# Shaping a helical minibinder for ribosomal protein L27

The target is eukaryotic 60S ribosomal protein L27: MVKFLKPGKVVILLSGRYAGKKAVIVQNKDDGSSLRPYGHAVVVGLSKEPRKVIRKISQKKQARRSSIKTFIKTVNYQHMMPTRYTLDVDLKNVISAEALETATKKTEARKEAKKLLEEKFKSGKNRWFFSKLRF

The starting design is a 67-residue minibinder: GEDIEDEYWDALDRLLRSLQRKLDRAEEEAKSDEEYRRRFEKFMRYLLREYRRIIRRFMREARRERQ

Structure prediction before any mutation:
Amino acid sequence: MVKFLKPGKVVILLSGRYAGKKAVIVQNKDDGSSLRPYGHAVVVGLSKEPRKVIRKISQKKQARRSSIKTFIKTVNYQHMMPTRYTLDVDLKNVISAEALETATKKTEARKEAKKLLEEKFKSGKNRWFFSKLRF
Amino acid sequence: GEDIEDEYWDALDRLLRSLQRKLDRAEEEAKSDEEYRRRFEKFMRYLLREYRRIIRRFMREARRERQ
């Protein structure tokens, strides 16, 4: 199990508020911690996926259609399913266990993650990650 | 080995494709948002159950290979 769960791996969440959503692993704790004595990871996921960008529309409409909403969550390994997909975005410097300490830090981390992921989406890469499973 | 890992990823890919088809069909057929949500929850429970079965099989095969 741990073999397949590494930073950058795209997973599908299997339970909780975000069941069915796609997320990327940012930081692993394979042996757990004192507060979470089980394998777990900090993930960044898409709560709202971007829509297809149409080149012939205004720049304002393009920006709105390409916008996303993100979430940051610590998830038990048993509640995520790994996929073959990976996401090459440097989220480690923005998102850490420390980013979950206060609401202010978490909000700043979500905003930075949103920015980085929107840039990746606009580049046209990782299209499967940005598509929704239709729920 | 490599054959066991390929089987694992192939099984997961088939499961994901099956889920996608079920959700697409449910979106087309459901007569209300409530019916769609109920189907979605059922499909997510199915996904969790099938995934656990696949991972247990994989871990069993990997253990045999190490012996």

The site centres on a hydrophobic patch formed by the target's I12, L14, M81 and P82. Around it lie the target's N-terminal M1, K3 and F4, a loop carrying R84, and a tail ending in L133, R134 and F135. The binder covers this surface with two helices.

All structures and binding effects described here come from computation, and none has been measured in a lab. Each candidate is built from the best design so far and compared with it.

## 1. Is M44Y likely to strengthen binding?

No, it is predicted to weaken it greatly. The binder's M44, on helix 2, rests against target G20, and with tyrosine there the complex cannot be modelled reliably. Glycine lets a partner come close, so a rigid ring may not fit where flexible methionine does.

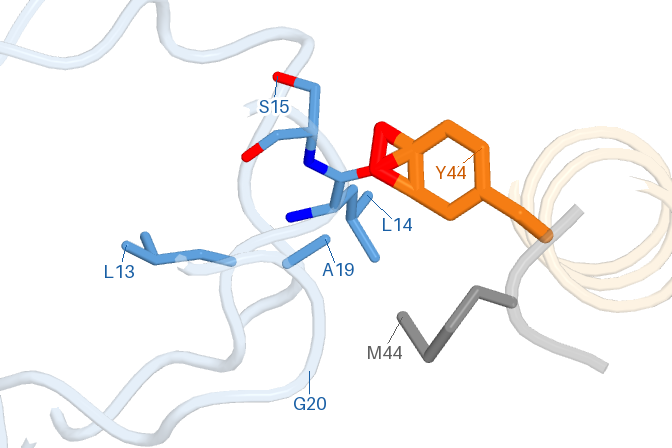
M44Y near target L14, A19 and G20, with the old side chain in gray, the new one in orange and target residues in blue. Throughout, dashed lines are the polar contacts of just the one model drawn; the text counts only contacts that most of the models share.

## 2. Should F40Y/F58K be avoided?

Yes, predicted binding drops sharply. On helix 2, F40 lies against target F135 and F58 against target F4, and the candidate has no dependable bound arrangement. Adding a hydroxyl to one ring and replacing the other with a charge probably spoils this aromatic packing, though either substitution could be responsible.

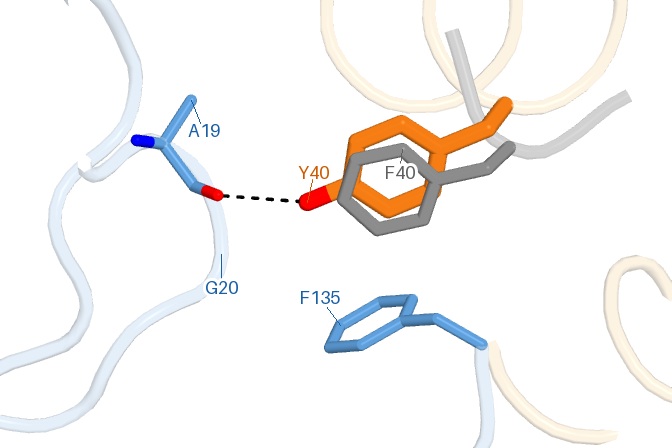
F40Y beside target A19, G20 and F135.

## 3. Is L23K/E27L good or bad for binding?

Bad, according to the prediction. On helix 1, L23 touches target L133 and E27 forms a salt bridge with target R134. The new lysine instead meets target F135 and hydrogen-bonds to its backbone, while L27 finds no lasting partner. The binder's D24 also loses its bridge to R134, so poorer charge pairing with the tail may explain the drop.

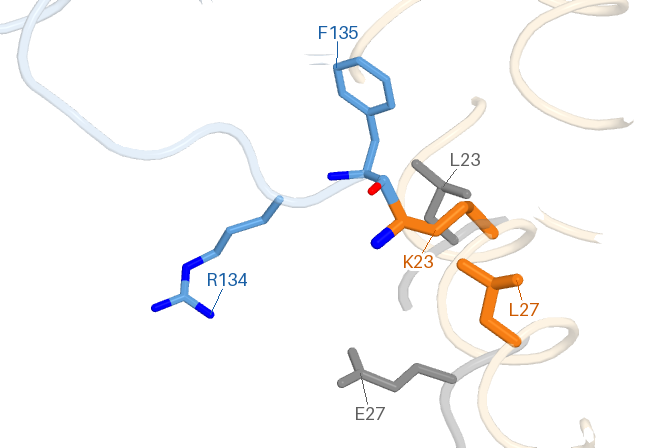
L23K/E27L near target R134 and F135, with the old binder laid onto the new pose.

## 4. Should we expect L12V/L16I to leave binding intact, or change it?

Expect a change for the better. Both helix 1 positions stay against target M81, and I16 keeps target I12 while also reaching target W128. Elsewhere, the binder's Y8 and Q20 gain hydrogen bonds to the target backbone at P82 and L133, respectively. Side chains that branch close to the backbone may seat the helix more snugly. The pair is carried forward.

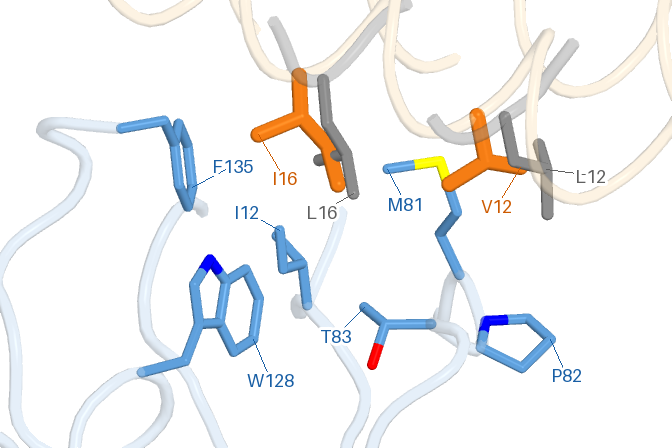
L12V/L16I among target I12, M81, P82 and W128.

## 5. Is R52H likely to strengthen binding?

No, it is predicted to be about neutral. The binder's R52, on helix 2, has no regular partner, whereas histidine hydrogen-bonds to the backbone of target Q78. Meanwhile, binder Y8 leaves target M1 and binder Q20 loses its bond to target L133. These shifts may cancel out, and R52 stays.

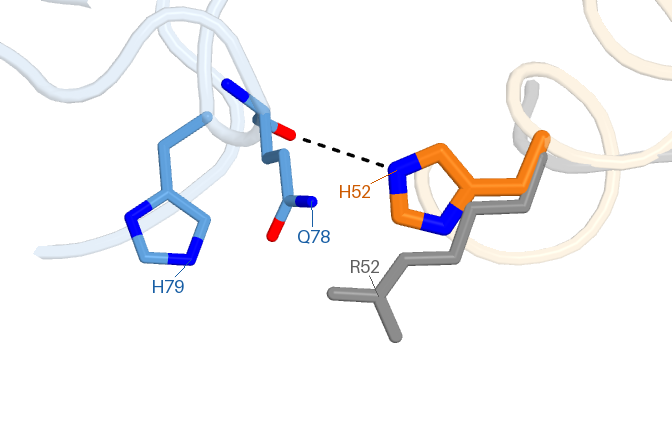
R52H next to target Q78 and H79.

## 6. Should Q20W/F40M be avoided?

Yes, modelled binding falls steeply. The binder's Q20 hydrogen-bonds to the backbone of target L133 and R134; tryptophan still leans on both but makes neither bond. F40 sits against target A19 in the best design so far, and methionine only grazes that spot. Lost polar bonds and looser packing could both contribute.

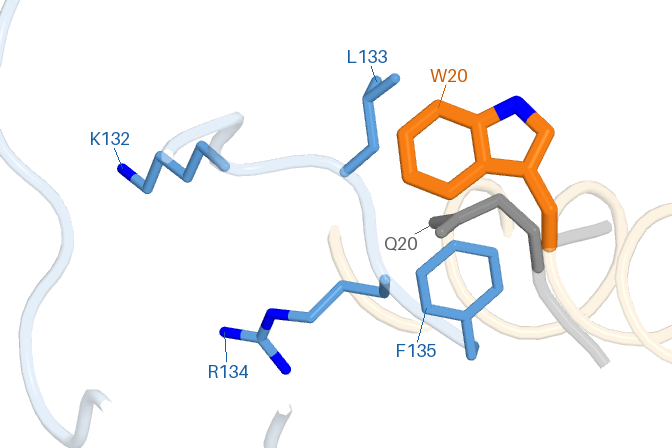
Q20W alongside target K132, L133, R134 and F135.

## 7. Good or bad for binding: R17W?

Bad, in the computed comparison. Neither arginine nor tryptophan holds on to the target from this helix 1 position. Binder W9 gains a backbone hydrogen bond with target R84, and binder Q20 loses its bond to target L133. That loss also occurs in the neutral candidate 5, so the contacts offer no clear explanation.

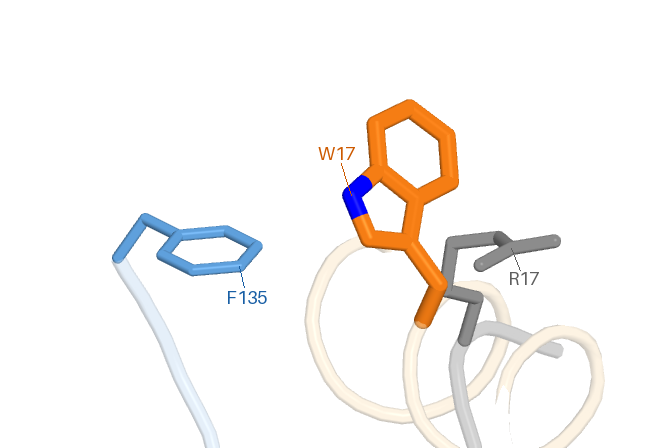
R17W shown with target F135.

## 8. Would V12L/R17M leave binding intact, or change it?

It is predicted to change it much for the worse. In the binder, V12 touches target M81 and R17 has no stable contact; after the substitutions, no credible complex emerges. The longer leucine may fit less well, or arginine may support the binder's own helix, but the two effects cannot be separated here.

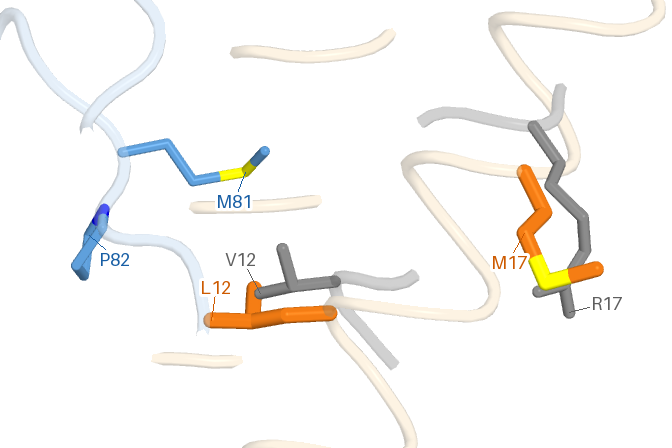
V12L/R17M with target M81 and P82.

## 9. Is E5D/V12L likely to strengthen binding?

No, weaker binding is expected. On helix 1, D5 keeps the glutamate's salt bridge to target K3 and its contact with target F4, and L12 still meets target M81. With the same partners in place, the cause is unclear. Both candidates that restore leucine fare worse, which hints at a preference for valine, although neither tests it alone.

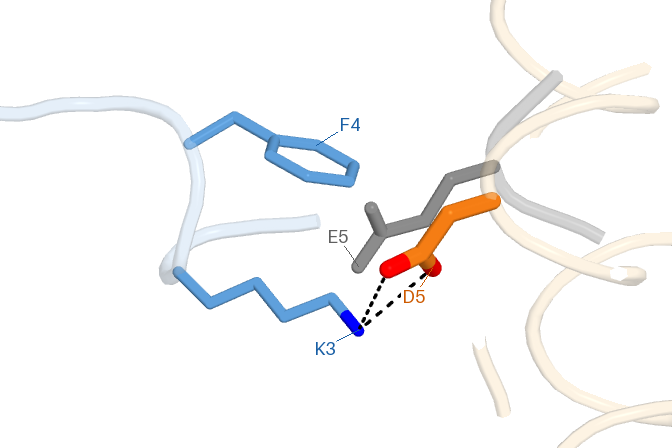
E5D beside target K3 and F4.

## 10. Should L15M be avoided?

Yes, predicted binding declines. Leucine and methionine alike only brush target M81 from helix 1. The losses appear elsewhere: binder Y8 and L47 part from target M1 and M81, respectively, and binder E27 loses its salt bridge to target R134. L15 may therefore act indirectly, holding other side chains in position.

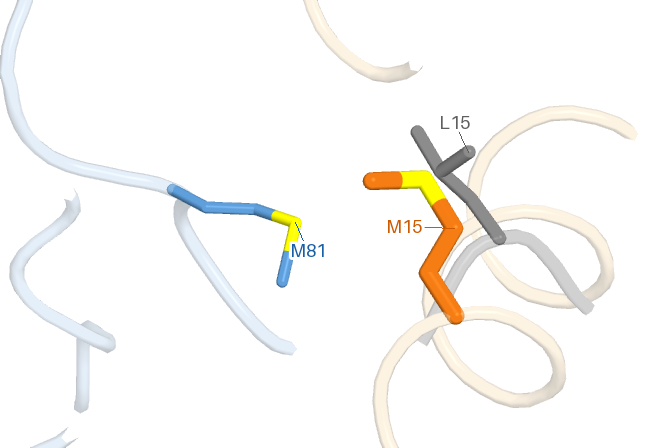
L15M near target M81.

## 11. Is D13N/Q20E good or bad for binding?

Bad, as modelled. The binder's D13 pairs with positively charged target R84, and neutral asparagine gives up that contact. At binder position 20, glutamate lacks the amide that lets glutamine donate hydrogen bonds. It loses the bonds to the target's tail and merely skims target W128 and L133. Shape hardly changes, so the cost probably lies in charge and hydrogen bonding.

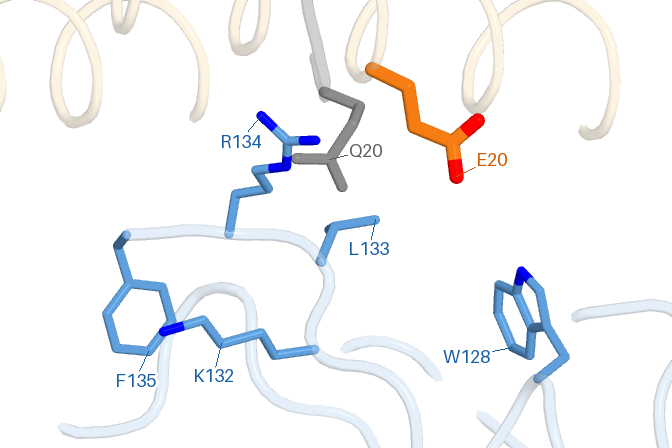
Q20E with target W128, L133 and R134.

## 12. Should we expect L15F/L47F to preserve binding, or change it?

Expect a large change for the worse. The binder's L47, on helix 2, nestles against target L14 and M81, while its L15 sits at the fringe of M81. With both enlarged, the binder cannot be placed with confidence. The rings plausibly crowd the central patch or the space between the helices.

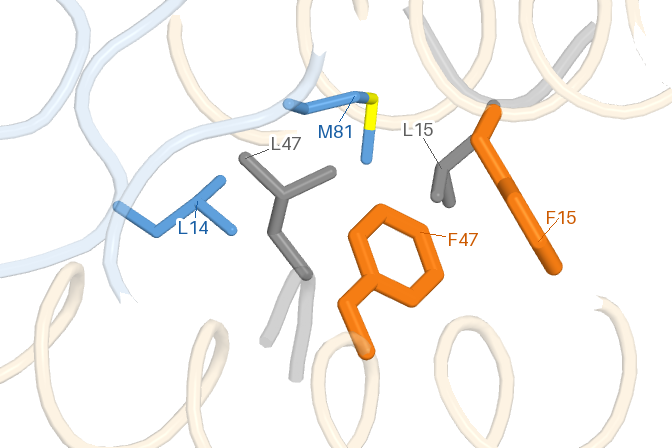
L15F/L47F around target L14 and M81.

## 13. Is F40N likely to strengthen binding?

No, the prediction is that it weakens it. The binder's F40 covers target A19, whereas asparagine touches target F135, as binder M44 now does too. Binder Q20 also loses its bond to target L133. A small polar side chain seems a poor replacement for a broad hydrophobic ring here.

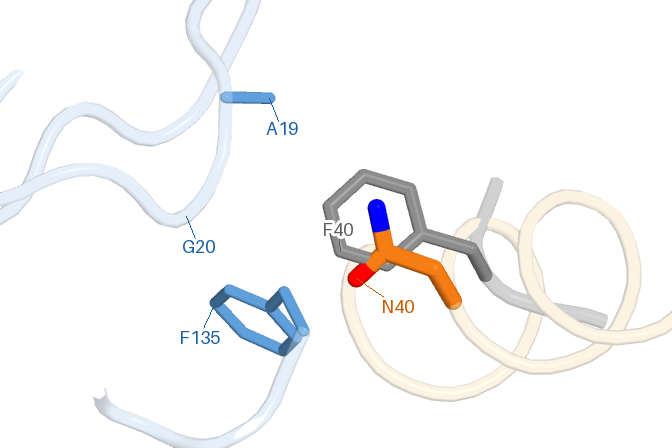
F40N among target A19, G20 and F135.

## 14. Should Y8F be avoided?

No, it boosts predicted binding. On helix 1, Y8 touches target M1, F4 and P82 and hydrogen-bonds to the P82 backbone. Phenylalanine keeps only the packing with F4 and P82, but binder W9 now reaches P82 too, and binder L23 settles against target L133 and R134. The hydroxyl's bond may not repay the cost of taking it out of water. F8 is carried forward.

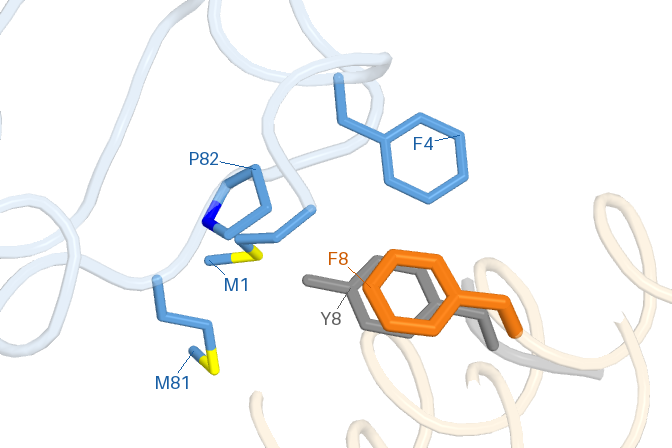
Y8F with target M1, F4, M81 and P82.

## 15. Good or bad for binding: D6E/L48A?

Good, by the prediction. On helix 1, D6 hardly reaches target R84, while the longer glutamate forms a salt bridge with it. On helix 2, trimming L48 to alanine removes a contact with target L14. The new bridge is an appealing explanation, but the smaller side chain might also help the binder settle. Both substitutions are kept.

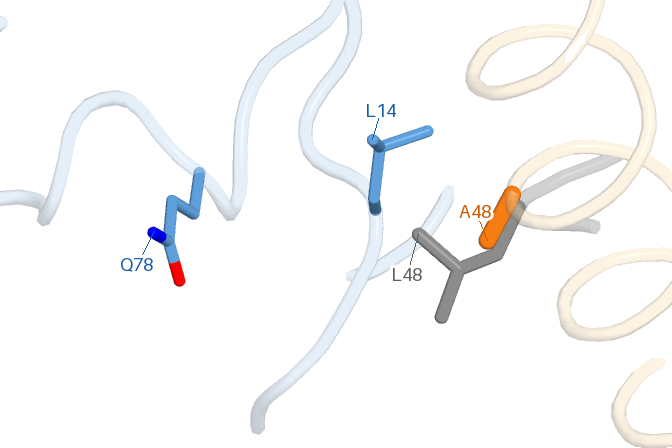
L48A near target L14 and Q78.

## 16. Would E5H/L19Q leave binding intact, or change it?

Computed binding changes greatly, for the worse. Histidine at binder position 5 stays against target F4 but loses the salt bridge to target K3. Farther along helix 1, L19 lightly touches target L133, and glutamine makes no consistent contact. The missing charge pair may matter, as may a polar group disturbing the binder's own packing.

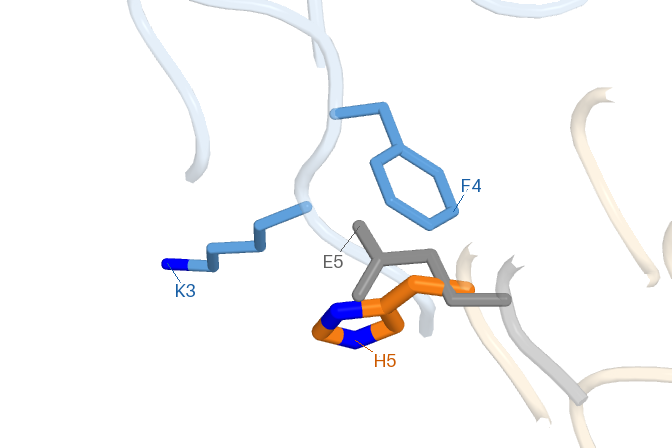
E5H beside target K3 and F4.

## 17. Is E6K/L23Q likely to strengthen binding?

No, it is expected to weaken it. Lysine at binder position 6 breaks the salt bridge with target R84 and may be repelled by it. Binder Q23 retains leucine's contact with target R134 but not with L133, and binder I16 slips away from target W128. Either the charge reversal or the lost hydrophobic contact could account for the result.

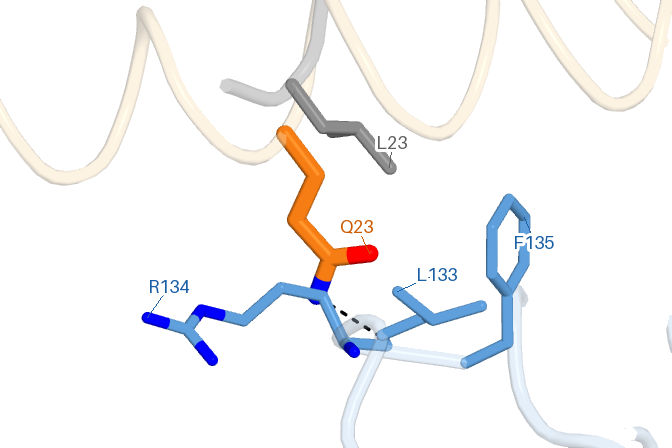
L23Q with target L133, R134 and F135.

## What this target wants from a binder

The best design overall is candidate 15, which carries D6E/Y8F/L12V/L16I/L48A. It is predicted to bind far better than the starting design, and its interface is modelled with confidence.

Its sequence is: GEDIEEEFWDAVDRLIRSLQRKLDRAEEEAKSDEEYRRRFEKFMRYLAREYRRIIRRFMREARRERQ

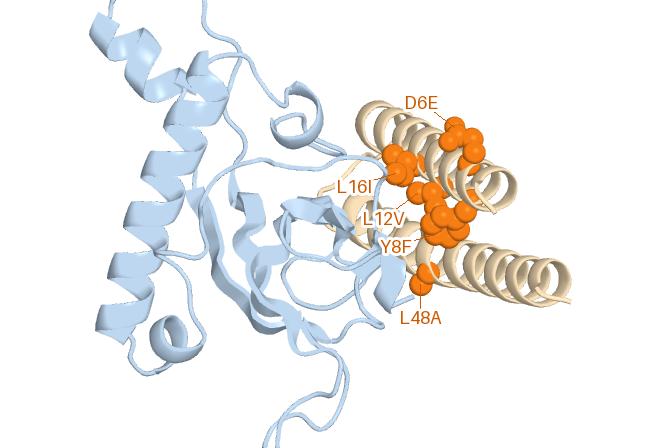
The final complex, with the target in pale blue, the binder in pale orange and side chains that differ from the start as orange spheres.

The predictions favor a closely fitted hydrophobic centre. The binder's V12, I16, L47 and Y51 surround target M81, with valine and isoleucine preferred as a pair over leucines. Binder F8, W9 and F58 gather around target F4, and position 8 does better without a hydroxyl. Near target A19 and G20, the binder's F40 and M44 are the best of the options tried.

Around that centre, the predictions favor acidic side chains facing the target's positive charges: binder E5 for K3, and binder E6, D10 and D13 for R84. Along the target's tail, they favor glutamine at binder position 20 for backbone hydrogen bonding and leucine at 23 for packing.

The substitutions to avoid, on these predictions, are those that add rings at binder position 44 or at 15 and 47 together, make 23, 40 or 58 more polar, or remove the acidic partners of target K3 and R84. Much of that evidence comes from paired substitutions, so individual blame is uncertain. The binder's L15 and R17 are also best left alone, even though they make little or no contact with the target.